Side-chain swaps in a minibinder against a BrnT family toxin

The target is a bacterial BrnT family toxin.

Target sequence: MGLEKAFQCEITISLGVKEKLLKKHNIEVWEIEEAIYDDPYAFSIAHRDCYFIYGKAFSGRYLLILVRVLSPEETSKLGFKPGTNVIKIITARDMNKKQRKIYNKRRGIN

Starting binder, the first parent: VRRPRERRPIIILSPKGLGGEEAARMARIIRDLDRRAEEPAPLMNDEGIDEAMRSNTEVPLRQ

Computed backbone of the complex, before any changes:
């Protein structure tokens, strides 16, 4: 599934993962929201059953976010209506120098 | 045609605000989902990220 459809999905994070990202990486959920929704140059790479999302927060922070699309069974167990597409954040980190270079090159191509 | 920008708050999955048995069930569901995430989480090392980039095509989130 291309991440273009992710904007028609509910994006989720467990409280435990949210707390882990804050403790280990000083990454707030609102920075992730900015990187996914508010960065016009954000892009994704599909890999196996996951997606890597490259995006920047308003602060200029470069984020790499790993997500997975939940199965219909998993979404139902969480209480979402049938037919709702749900994405779960697995983890996130700061981009390294190589990853930032790739992201910046893409911005220049547009 | 460029896809319209759409923003949705990220939903925090938590058993908070639920009754006792319902909260326990939700906590188990969330725990199981987080355990499944442990399998792909190691892909967030530099080599795993580089492999994904070589093997796949970039897709813009917005145009």
């Amino acid at each position: 599934m291309g991440l273009e459809k992710a904007f028609q999905c509910e994006i989720t994070i467990s409280l435990g993962v949210k707390e882990k990202l804050l403790k280990k990486h000083n990454i707030e959920v609102w920075e992730i929201e900015e990187a996914i929704y508010d960065d016009p140059y954000a892009f994704s790479i599909a890999h196996r059953d996951c997606y890597f999302i490259y995006g920047k927060a308003f602060s200029g922070r470069y984020l790499l976010i790993l997500v997975r699309v939940l199965s219909p069974e998993e979404t139902s167990k969480l209480g979402f209506k049938p037919g709702t597409n749900v994405i779960k954040i697995i983890t996130a980190r700061d981009m390294n120098k190589k990853q930032r270079k790739i992201y910046n090159k893409r911005r220049g191509i547009n | 045609v460029r896809r319209p920008r759409e923003r949705r708050p990220i939903i925090i999955l938590s058993p908070k605000g639920l009754g006792g048995e319902e909260a326990a069930r939700m906590a188990r569901i969330i725990r199981d989902l987080d355990r499944r995430a442990e399998e792909p989480a190691p892909l967030m090392n530099d080599e795993g990220i580089d492999e994904a980039m070589r093997s796949n095509t970039e897709v813009p989130l917005r145009q």

All structures and binding outcomes here are computed predictions, with no experiment behind them.

1. For I10T with V59L, predicted affinity drops. Binder I10, in a loop, nestles among target I11, I13, V29, I32 and I89. The smaller, polar threonine adds a hydrogen bond to target E33 but loses I13, I32 and I89. In the binder's second strand, L59 gives up the backbone hydrogen bond that valine makes with target S44. Either loss could explain the drop, and neither swap is kept.

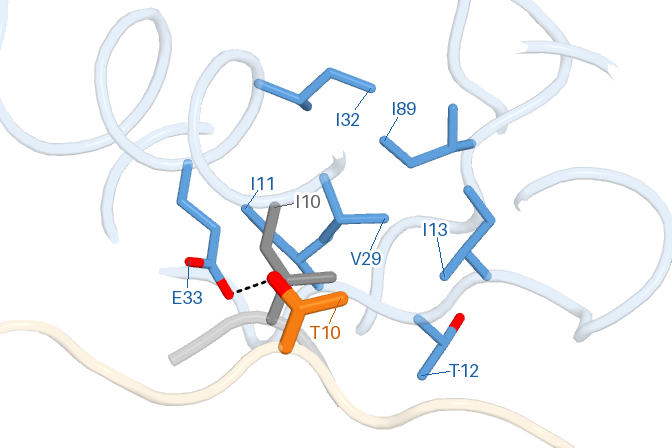
I10T among target I11, I13, V29, I32, E33 and I89, with the old side chain gray, the new one orange and target residues blue. These views use one predicted model apiece and draw its polar contacts as dashes; the text goes by what most predictions agree on, which may be fewer bonds.

2. I49V, placed in the parent, leaves modelled binding about where it was. From the binder's second helix, valine reaches target F52, L64 and Q99 just as isoleucine does, so the extra carbon seems dispensable. The parent stays.

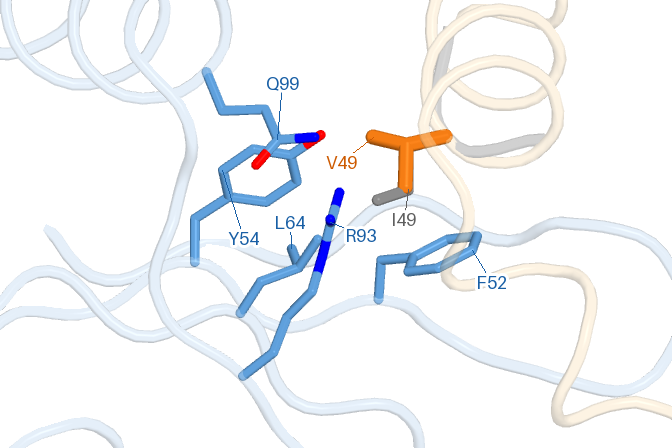
I49V beside target F52, L64 and Q99.

3. One would expect the R7H, D34S mutant to bind far more weakly than the parent. Binder loop residue R7 forms salt bridges with target E33 and D38 and lies against Y37. D34, in the binder's first helix, pairs with target K88 and hydrogen-bonds to S14. Histidine is short and mostly neutral, and serine is uncharged, so lost charge pairing is a plausible cause. The mutant cannot be placed reliably on the target, however, and the blame cannot be divided. Both swaps are dropped.

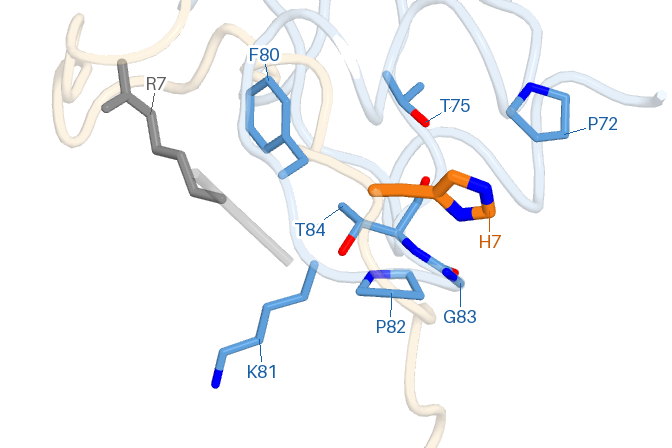
R7H, with the mutant laid onto the parent's pose and target P72, T75, F80 and K81 among the residues drawn.

4. Predicted affinity for D46E with P60F is essentially unaltered. D46, in the binder's second helix, makes a salt bridge to target R93 and a hydrogen bond to N96, whereas glutamate rests against target K98. In the binder's last loop, phenylalanine touches target R106 as proline does. The aspartate's polar contacts look expendable, unless the swaps offset each other. Neither is retained.

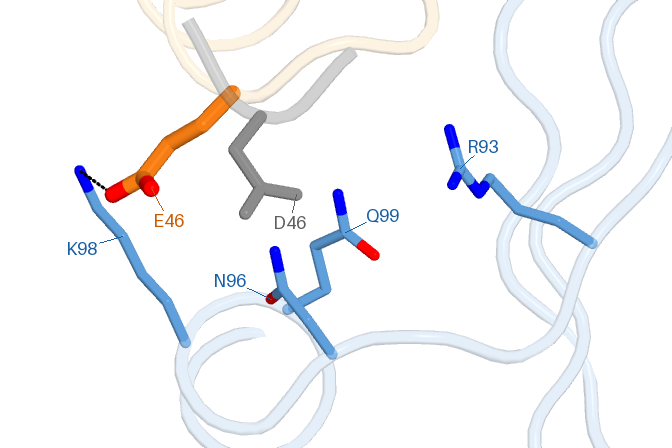
D46E near target R93, N96, K98 and Q99.

5. Putting I30N and R62M into the parent shifts computed binding unfavorably. I30, in the binder's first helix, only grazes target S14 and L78, and asparagine settles against S14. Near the binder's C terminus, R62 touches target F7 and hydrogen-bonds to the backbone of Y37. Methionine cannot donate that bond and contacts target P40 instead. That loss or the new polarity at position 30 could be responsible, and the parent stands.

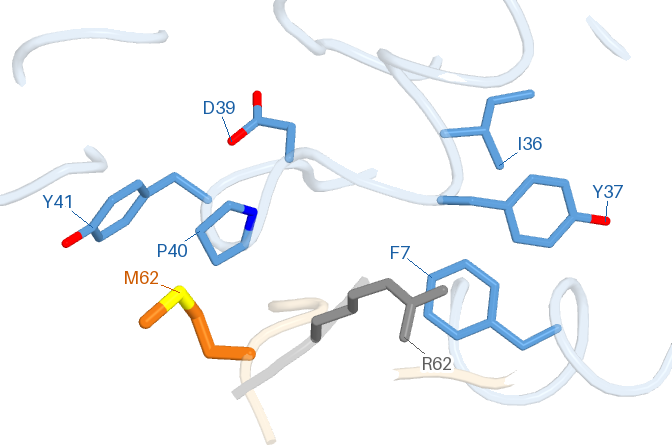
R62M with target F7, I36, Y37 and P40.

6. The P60V mutant would be expected to bind about as tightly as the parent. Binder P60 leans on target R106, while valine finds no lasting partner, suggesting that this loop contact contributes little. Proline stays.

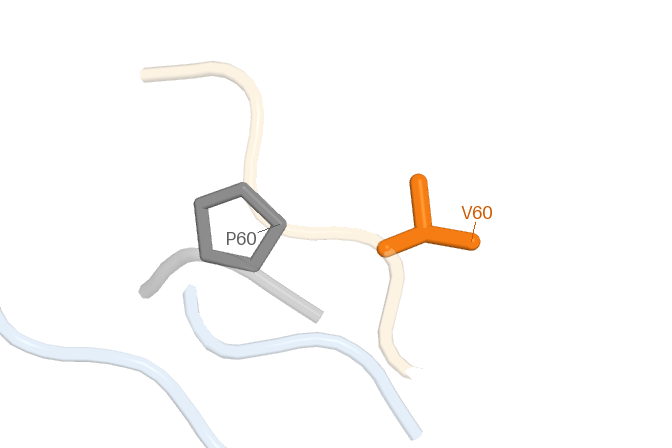
P60V, with the parent laid onto the mutant's pose and no target residue close enough to draw.

7. With V59R, predicted affinity is about the same. The binder's backbone hydrogen bond to target S44 disappears, and arginine merely brushes S44 and Y51. This tolerance hints that I10T is the costlier swap in mutant 1, although leucine and arginine need not behave alike. The parent keeps valine.

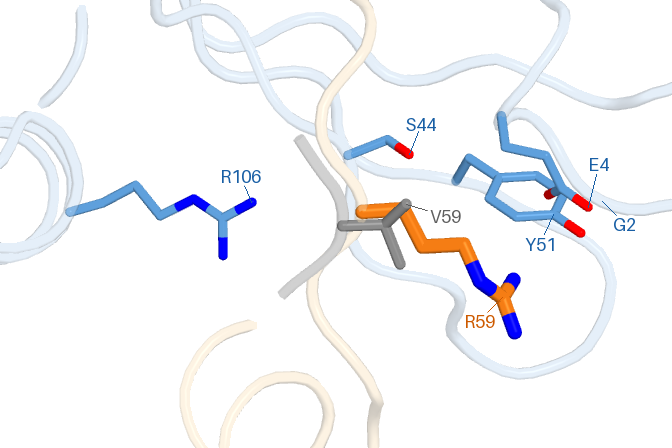
V59R near target S44, Y51 and R106.

8. I49V and R62F, placed together in the parent, shift modelled binding favorably. Binder V49 again preserves the contacts with target F52, L64 and Q99. F62 trades arginine's contact with target F7 and its hydrogen bond for packing against target I36 and Y37. Since I49V alone is neutral, R62F probably supplies the gain. An aromatic ring may suit this nonpolar patch, which the methionine of mutant 5 does not engage. This mutant becomes the parent.

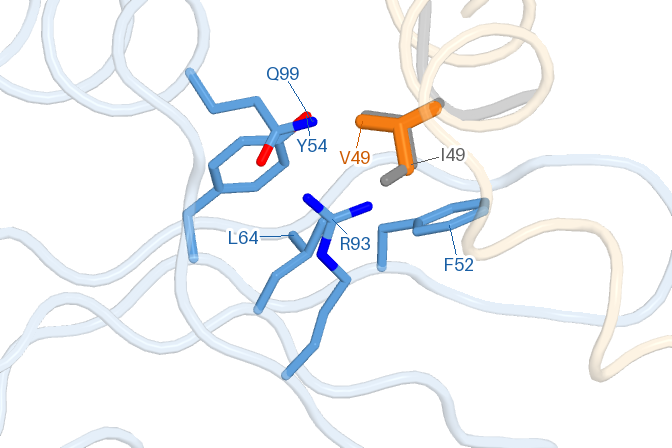
I49V with target F52, Y54, L64 and Q99.

9. One would expect L33K to weaken binding greatly relative to the new parent. L33, in the binder's first helix, lies against target L70, E74, L78 and K88. The mutant has no trustworthy bound structure, but lysine presumably forces a charge against the target's leucines and close to its positive K88. Leucine stays.

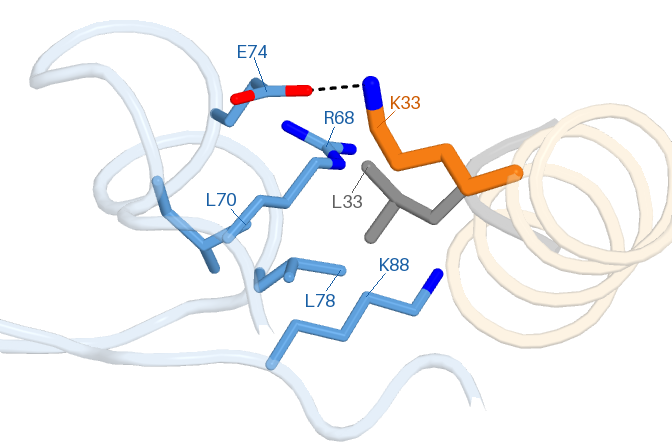
L33K among target R68, L70, E74, L78 and K88.

10. Predicted affinity for I10L with L61M falls steeply. Binder I10 fills the hydrophobic site around target I13, V29, I32 and I89, while L61, in the last loop, contacts target A42, F43 and I53. Both swaps preserve hydrophobicity, so shape is the likelier problem. Mutant 1 also casts suspicion on position 10, but neither mutant isolates it, and this one gives no dependable complex to inspect. Both swaps are discarded.

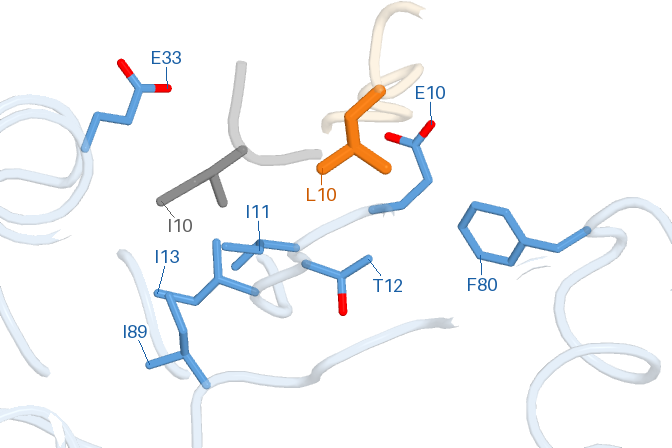
I10L, with the mutant laid onto the parent's pose, near target I11, I13, E33 and I89.

11. D34L, placed in the parent, shifts computed binding sharply for the worse. Leucine can reproduce neither the binder aspartate's salt bridge to target K88 nor its hydrogen bond to S14. The mutant's placement is uncertain, but the result suggests that these polar contacts matter. The swap is dropped.

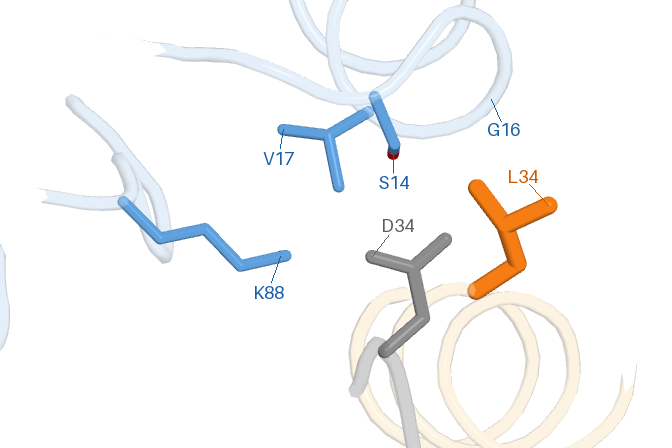
D34L, with the mutant laid onto the parent's pose, beside target S14, V17 and K88.

12. The L33Q mutant would be expected to bind more weakly than the parent. Glutamine keeps contact with target L78 and hydrogen-bonds to the backbone of E74, but lets go of L70 and K88. Elsewhere, binder E38 gains a salt bridge to target K20, while binder L61 and F62 lose some packing. The penalty is milder than with lysine, as would fit a greasy site that tolerates a neutral amide better than a charge. L33 is retained.

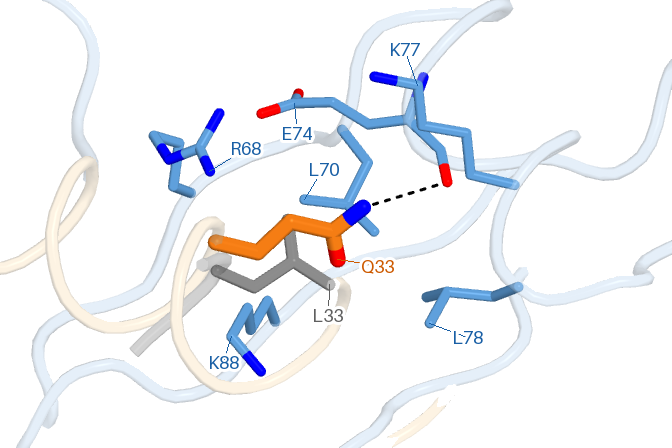
L33Q among target L70, E74, L78 and K88.

13. For D34R, predicted affinity is severely compromised, and no reliable complex emerges. The swap replaces the binder's acidic partner for target K88 and S14 with a long, positive side chain. Repulsion may contribute, but what arginine shares with the serine and leucine tried here is the missing carboxylate. Aspartate stays.

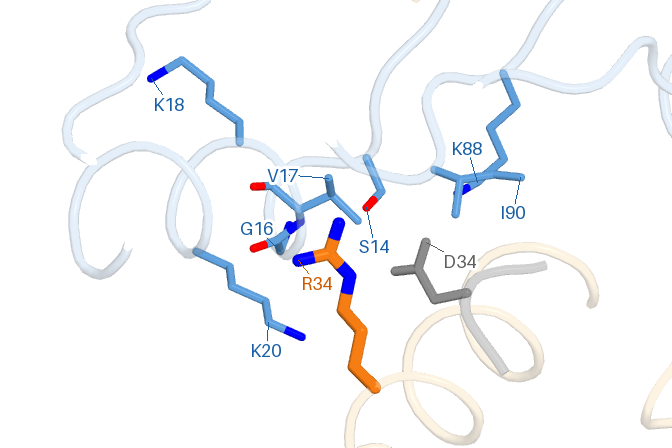
D34R, with the mutant laid onto the parent's pose, near target S14, K18, K20 and K88.

14. Introducing N45S into the parent improves modelled binding. This residue sits in the loop between the binder's helices, and both asparagine and serine only skim target R93, so the contacts do not explain the gain. The swap is carried forward.

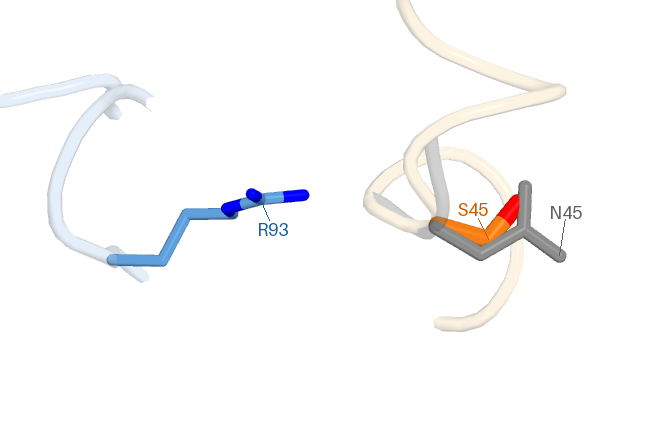
N45S beside target R93.

15. One would expect the N56G mutant to bind more tightly than its parent. Binder loop residue N56 packs and hydrogen-bonds with target A46 and H47, which glycine hardly reaches. However, neighboring T57 gains a backbone hydrogen bond with target A46, so glycine's flexibility may let the binder's second strand pair more fully. Binder M44 also gains target I65 and binder R2 bonds to the backbone of target P40, while binder L43 and M53 shed some packing. Glycine is kept.

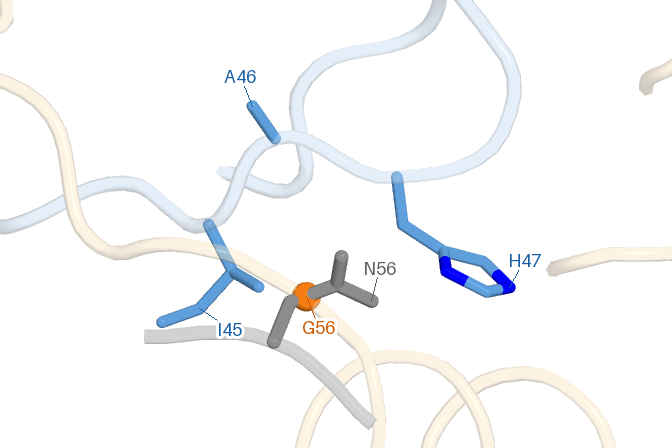
N56G next to target I45, A46 and H47.

16. Predicted affinity for R3N with P40L is improved. Binder loop position 3 has no persistent target contact before or after. Position 40, late in the first helix, touches target C50 and I90 as either proline or leucine. Leucine may suit the helix better, since it restores a backbone NH, but neither swap is tested alone. Elsewhere, binder E51 gains contact with target H47, binder R36 no longer sits near the like-charged target K77, and binder R2 loses its hydrogen bond. Both swaps are kept.

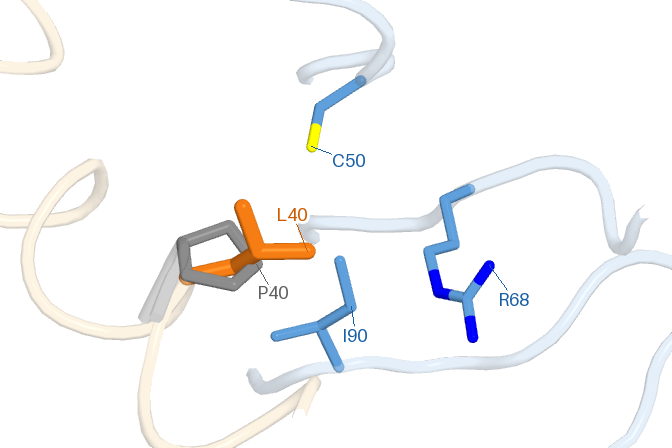
P40L with target C50, R68 and I90.

The best design of the series carries R3N, P40L, N45S, I49V, N56G and R62F. It is predicted to bind far better than the start, with a confidently modelled interface.

Final binder: VRNPRERRPIIILSPKGLGGEEAARMARIIRDLDRRAEELAPLMSDEGVDEAMRSGTEVPLFQ

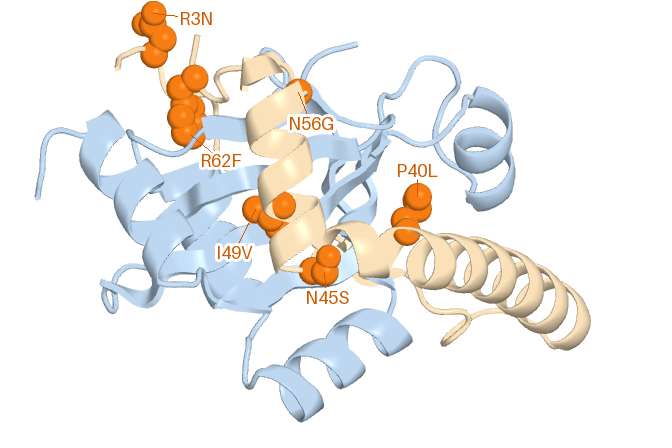
The whole final complex, with the target pale blue, the binder pale orange and side chains that differ from the start as orange spheres.

The predictions favor a binder that pairs its backbone with the target's strands and covers the hydrophobic patches nearby. Binder I11 and L13 pair along target I11 to L15, and binder T57 and V59 pair with target A46 and S44. Binder M44, never varied, packs extensively around target F52, L64 and L66. The clearest side-chain preferences are leucine at binder position 33, against target L78, and aspartate at 34, facing target S14 and K88. Paired swaps suggest keeping isoleucine at 10 for its hydrophobic site and arginine at 7 for target E33 and D38.

The predictions also favor phenylalanine at binder position 62, against target I36 and Y37, glycine at 56, serine at 45, and leucine at 40 together with asparagine at 3. Binder positions 46, 49 and 60 tolerate the swaps tried, and 59 accepts arginine. The changes to avoid are a polar or charged side chain at 33, loss of the carboxylate at 34 and, less certainly, even a conservative change of shape at 10.